# Designing a nanobody against a DUF6881 domain-containing protein

The target is a DUF6881 domain-containing protein from Pseudomonadota.

Target sequence: MEYIDVEWLHQDSNEPVRLVSELDHRRYEIRKLEFFSGGKVGFASQDRNSPGTELGNAEVPSLTEINESLEFNGISISSQTFEILWAAHAVPAA

Starting nanobody, numbered sequentially along the chain: QVQLVESGGGLVQAGGSLRLSCAASGSSSIITRMGWYRQAPGKQRELVAAISIVNSITYADSVKGRFTLSRDNAKNTVYLQMNSLKPEDTAVYYCNVRASGDYWGQGTQVTVSS

The two are predicted to dock like this:
């Protein structure tokens, strides 16, 4: 498993400003969090999603490739860091 | 410099399905977003669906649950699967690609008859 934390610099209020993802060895998303500028956080996993957030069906490129664009600032994070964020934000409604 | 090849439009009855594709080539900059916009006569162009390089996917509220956007990274291609089509979906659909700037396809007509 690989864990990444990607800041996305843009002016579109409908796109996330930060994505935190768990990737398998093929770099497909297993779980992810999407953070929006208004404080909303979306989550997705194989069995449940918040409204408006879903797992992609494409390989996520390497951090080197993502960071070629000035729009993005991505880093690797630990599994422990990911799990803390997941536990805090992937909370089912009622 | 970026060339876009769109395909898949046409005439279909209400309730039917169509699949649009858009292949991008010739970009020297990394493609950070691909998607589809549409414009009906007398209306402004609106976002239909877009996907970023980090797999953030956005749909217009009017198409959620009926349209599915997917991406093939090896081919730099996006597909828009349009199911349960309604006459209100009739428009010219334009591929949009972001690679340091925005690039637009020529548009493909989708017509949904009642």

All structures and binding outcomes here are computed predictions, with no experimental affinity measurements behind them.

## Trial 1: T32S, R33M, S52Y and V54N

The nanobody receives T32S and R33M in CDR1, with S52Y and V54N in CDR2. Predicted affinity is far lower, and no reliable complex emerges.

In the starting design, T32 hydrogen-bonds to target E71, R33 forms a salt bridge with target E15, S52 rests against target W8, and V54 meets the target's hydrophobic L19, I66 and F72. Losing a charge, adding bulk or placing an amide among nonpolar groups could each be costly, but this trial cannot separate them. The starting design stays.

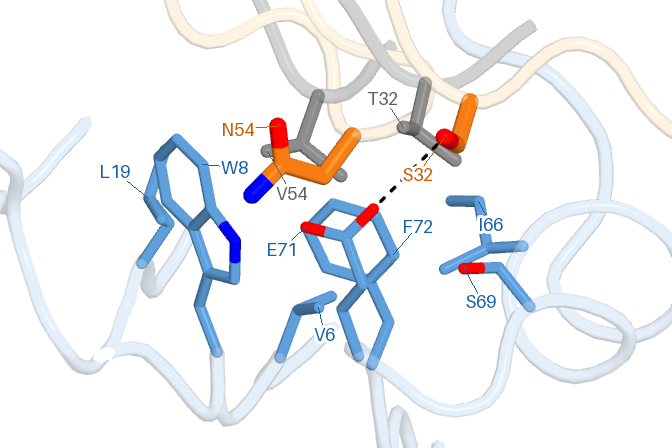
V54N and T32S near target L19, I66, E71 and F72, with old side chains gray, new ones orange and target residues blue. In every panel, a dashed line is a polar contact in that particular model; the text counts only contacts that most of the models share.

## Trial 2: T58R

With T58R in CDR2, the nanobody is predicted to bind more tightly. Threonine hydrogen-bonds to target E15. Arginine lies against E15 and reaches farther, forming a salt bridge with target E34 and a hydrogen bond to the backbone of target G52. A long, positive side chain seems well suited to this acidic patch. T58R is carried forward.

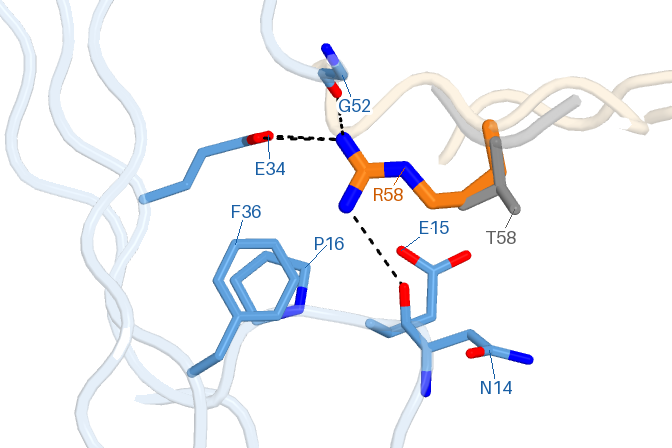
T58R with target E15, E34 and G52.

## Trial 3: S56A

Next comes S56A in CDR2, and predicted affinity is higher. Serine touches target P16 and hydrogen-bonds to target E15, while alanine keeps only the P16 contact. Losing a hydrogen bond need not hurt, because a polar group must give up water to make one. A methyl group may simply suit the proline surface better. S56A joins T58R in the best design so far.

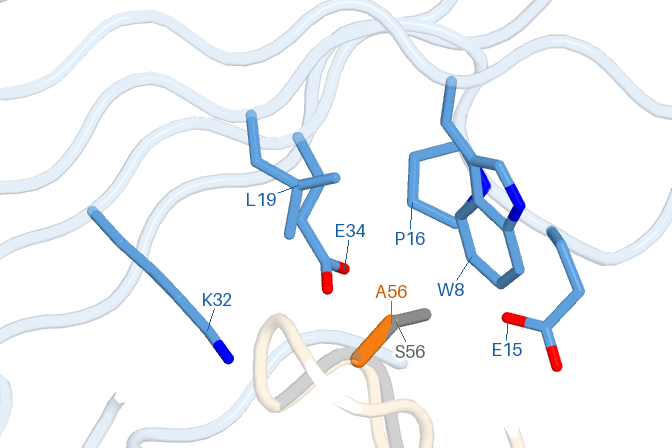
S56A with target E15, P16 and L19.

## Trial 4: S52R

S52R, in CDR2, makes predicted affinity much lower. The serine sits against target W8, whereas the arginine variant has no dependable binding pose to inspect. Both this trial and the one containing S52Y put a large residue here, which suggests that space beside W8 is tight. Serine stays.

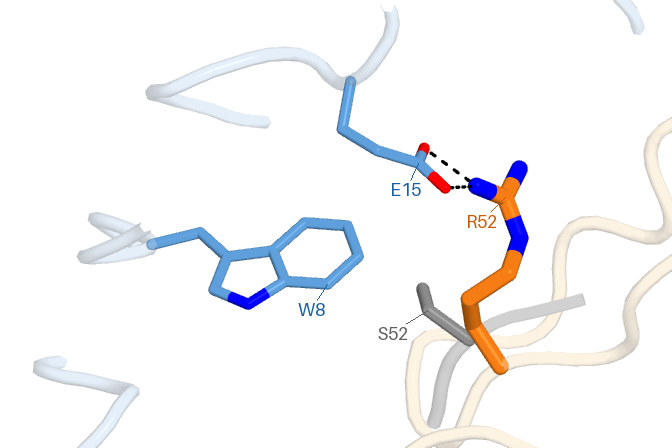
S52R with target W8 and E15.

## Trial 5: I30P

The CDR1 change I30P leaves predicted affinity about the same. In the best design so far, isoleucine touches target E68 and S69, and proline retains only E68. The S69 contact therefore appears dispensable. The change is not adopted at this step.

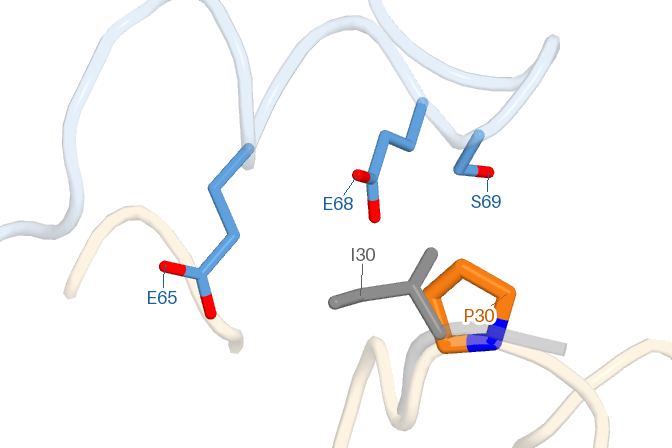
I30P with target E65, E68 and S69.

## Trial 6: T32D, N55L, A56N and R58H

This trial combines T32D in CDR1 with N55L, A56N and R58H in CDR2. The design is predicted to bind far more weakly.

Binder D32 hydrogen-bonds to target S69 but brings a negative charge close to target E71. Binder L55 keeps nonpolar contacts while losing asparagine's hydrogen bonds to target K32 and the A58 backbone. Binder N56 adds a hydrogen bond to target E15. Binder H58 touches target N14 and E15, but lacks the salt bridges that arginine now makes to both E15 and E34, as well as its bond to G52. Binder I53 also loses target P61.

Repulsion and lost polar contacts are plausible causes, though no single change can be blamed. None is kept.

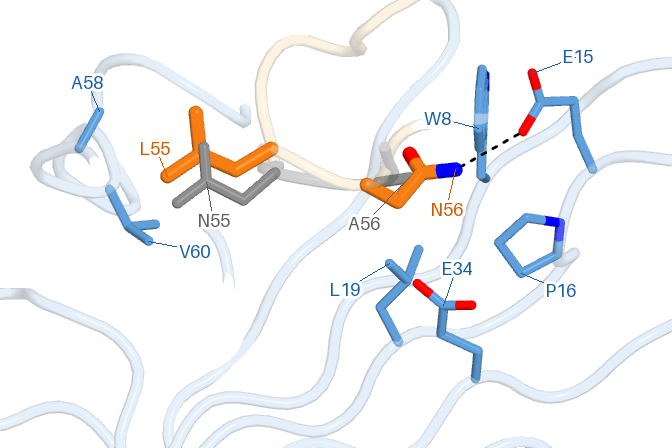
N55L and A56N with target E15, P16, L19, A58 and V60.

## Trial 7: T32P

Predicted affinity is essentially unchanged by T32P in CDR1. Proline gives up threonine's hydrogen bond to target E71 but still lies against E71 and F72. Elsewhere, binder R33 gains contact with target W8, binder R98 forms a salt bridge with target D12, and target A58 trades its contact with binder R71 for one with N55. The E71 hydrogen bond seems replaceable. T32 remains for now.

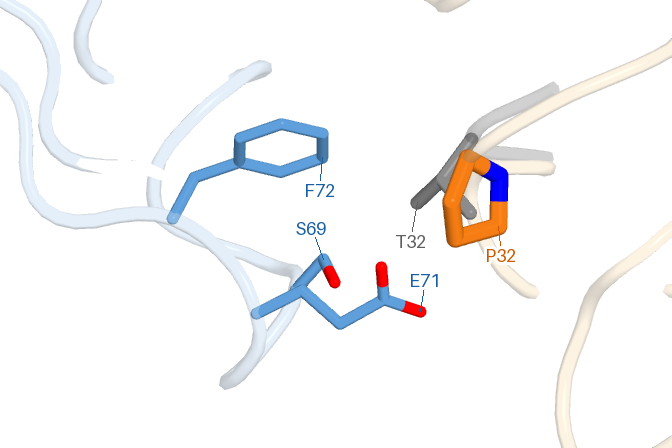
T32P with target S69, E71 and F72.

## Trial 8: S29V

S29V, also in CDR1, makes no appreciable difference to predicted affinity. Neither serine nor valine has a lasting contact with the target, so the added hydrophobic surface probably has nothing to meet. The best design so far is unchanged.

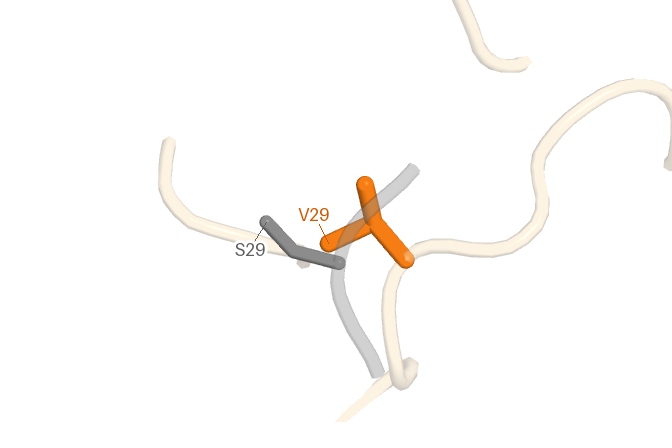
S29V, with no target residue close enough to be drawn.

## Trial 9: I57H

The nanobody carrying I57H in CDR2 is predicted to bind more weakly. Isoleucine only grazes target E34, G52 and the E54 to G56 loop segment. Histidine hydrogen-bonds to E54 and rests against E54 and G56.

Other contacts disappear, however: binder N55 loses target V60, framework R71 loses target A58, and framework N73 loses its hydrogen bond to the target E59 backbone. The local gain may come at the price of a shifted fit along this loop. I57 stays.

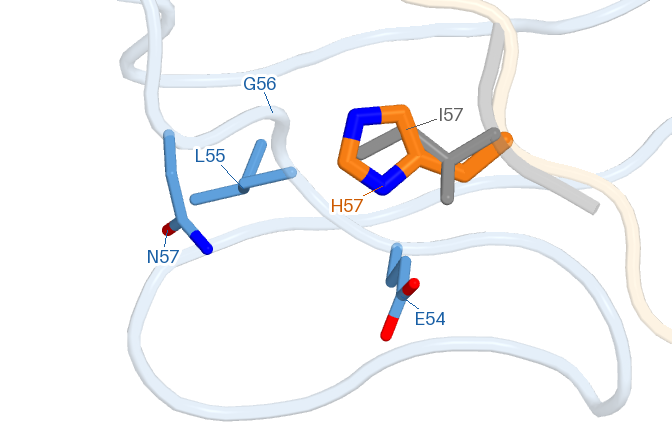
I57H with target E54, L55, G56 and N57.

## Trial 10: I57W

With I57W at the same position, predicted affinity is lower. Despite its size, tryptophan merely brushes target G56 and N57. Binder R33 gains target W8, but the R71 and N73 framework contacts again vanish. The large ring seems to find no pocket, and the change is discarded.

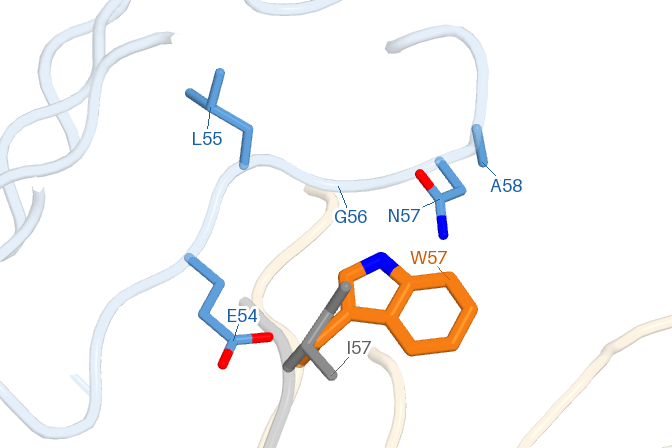
I57W with target E54, G56, N57 and A58.

## Trial 11: T32S

Made alone, T32S gives about the same predicted affinity. Serine preserves the hydrogen bond to target E71 and the contact with F72, with less packing against E71, while binder R33 gains target W8. Threonine's methyl group appears unnecessary, so the large loss in trial 1 probably depends on the other changes. T32S is not carried forward.

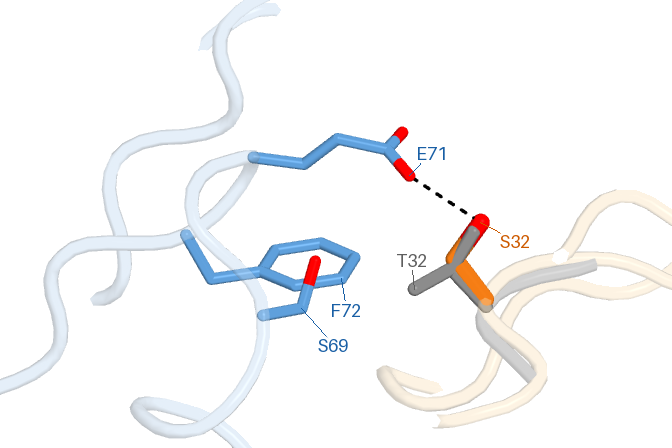
T32S with target S69, E71 and F72.

## Trial 12: Y59F

Y59F removes a hydroxyl group in CDR2, and predicted affinity holds steady. Either ring makes only glancing contact with target E54, suggesting that the hydroxyl contributes little. Tyrosine is retained.

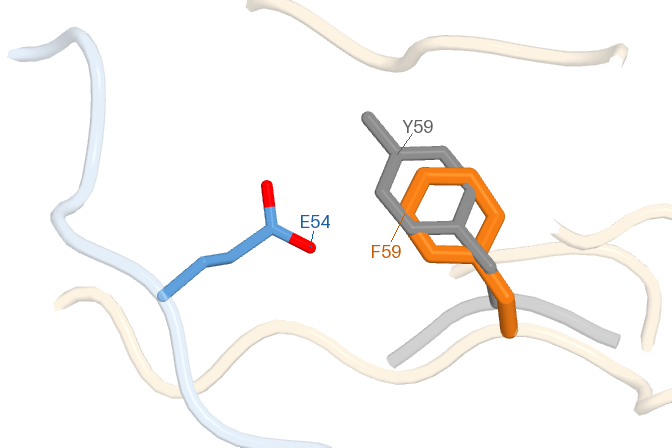
Y59F with target E54.

## Trial 13: I57N

For I57N, predicted affinity is lower. Asparagine skims target E34, G52 and G56, and the same neighboring contacts are lost as with histidine. Since this side chain is not bulky, size alone cannot explain the results at position 57. Aliphatic character may help seat CDR2 against the target loop, and isoleucine stays.

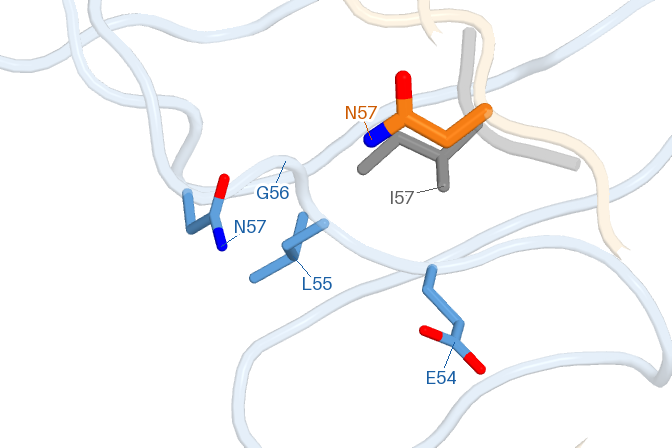
I57N with target E54, L55, G56 and N57.

## Trial 14: A99S

In CDR3, A99S leaves the nanobody predicted to bind about as tightly as before. Neither residue engages the target consistently, so the new hydroxyl has no evident partner there. The change is set aside.

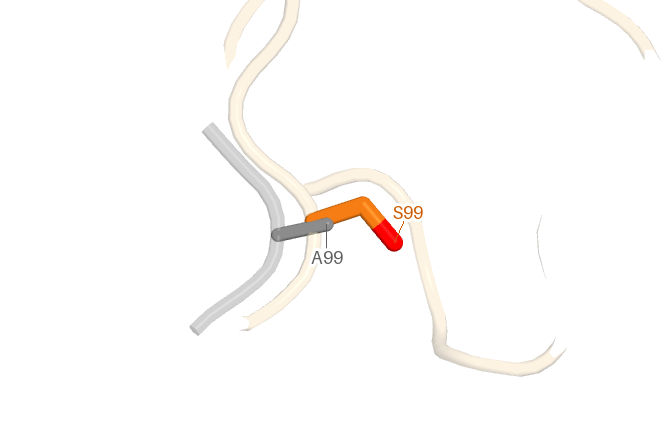
A99S, with no target residue close enough to be drawn.

## Trial 15: N55W

After N55W in CDR2, the design is predicted to bind more weakly. Tryptophan keeps the backbone hydrogen bond to target K32 and still touches G56 and V60. It also lies against target A58, but loses the E29 contact and hydrogen-bonds to the backbone of E59 instead of A58. Binder R33 gains target W8, while the R71 and N73 framework contacts are lost. Asparagine's compact amide probably fits this loop better, and it stays.

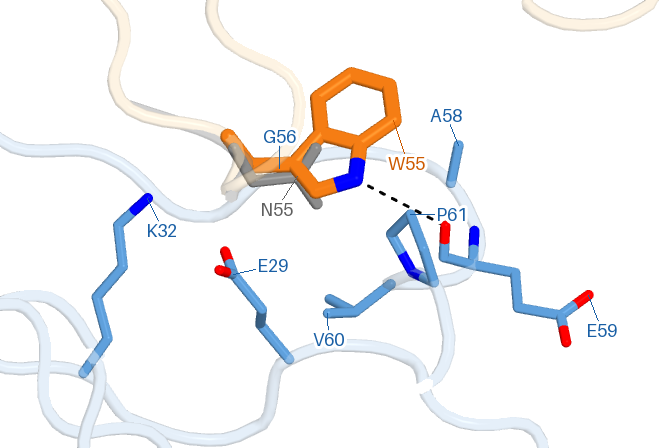
N55W with target E29, K32, A58, E59 and V60.

## Trial 16: S29V, I30P, T32P and I57L

S29V, I30P and T32P in CDR1 are combined with I57L in CDR2. Predicted affinity is higher.

Binder V29 still has no stable partner. P30 touches target E65 and E68 rather than E68 and S69, and P32 lies against target E71 and F72 without threonine's hydrogen bond. Leucine at 57 settles against target E54, where isoleucine made only light contact. Binder R33 gains packing with target W8 and E15, and N55 with target A58. Framework R71 loses A58, but N73 keeps its hydrogen bond.

Each CDR1 change is neutral alone, and I57L is never tested alone. Leucine's fit, a loop stiffened by prolines, or both could account for the gain. All four changes are kept.

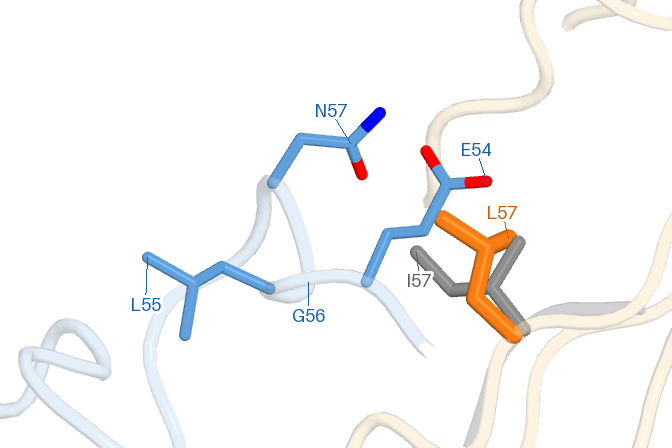
I57L with target E54, L55, G56 and N57.

## The resulting design

The best design overall carries S29V, I30P, T32P, S56A, I57L and T58R. It is predicted to bind far more tightly than the starting nanobody, with a confidently modelled interface.

Final sequence: QVQLVESGGGLVQAGGSLRLSCAASGSSVPIPRMGWYRQAPGKQRELVAAISIVNALRYADSVKGRFTLSRDNAKNTVYLQMNSLKPEDTAVYYCNVRASGDYWGQGTQVTVSS

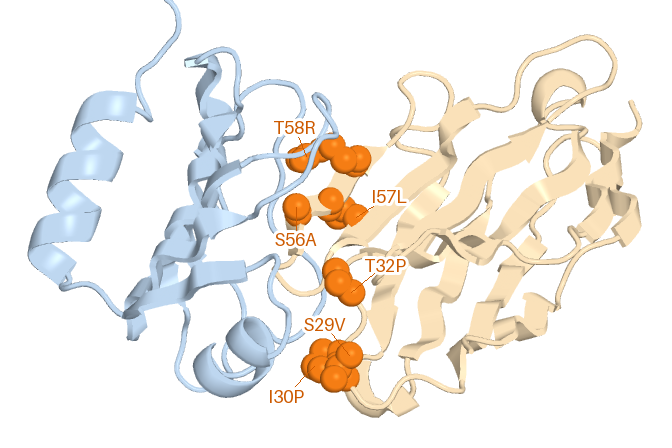
The whole final complex, with the target pale blue, the binder pale orange and side chains that differ from the start as orange spheres.

## What this target wants from a binder

The predictions favor an interface carried mainly by CDR2. Binder I53 and V54 cover the hydrophobic patch formed by target L19, P61, I66 and F72, though neither is varied alone. Around them, the favored residues are a small serine at 52 beside target W8, asparagine at 55 for backbone hydrogen bonding, alanine at 56 against target P16, and an aliphatic residue at 57.

Well-placed positive charge suits the acidic surface: binder R58 pairs with target E15 and E34, R33 with E15, and R98 with D12. Positions 30 and 32 accept proline, while the changes tried at 29, 59 and 99 matter little alone.

The predictions argue against bulk at 52, tryptophan at 55, and polar or aromatic residues at 57. Negative charge at 32, beside target E71, is also suspect, although it is tested only in combination. Finally, they favor preserving the hydrogen bond from binder N73 to the target E59 backbone, since every variant seen to lose it has lower predicted affinity.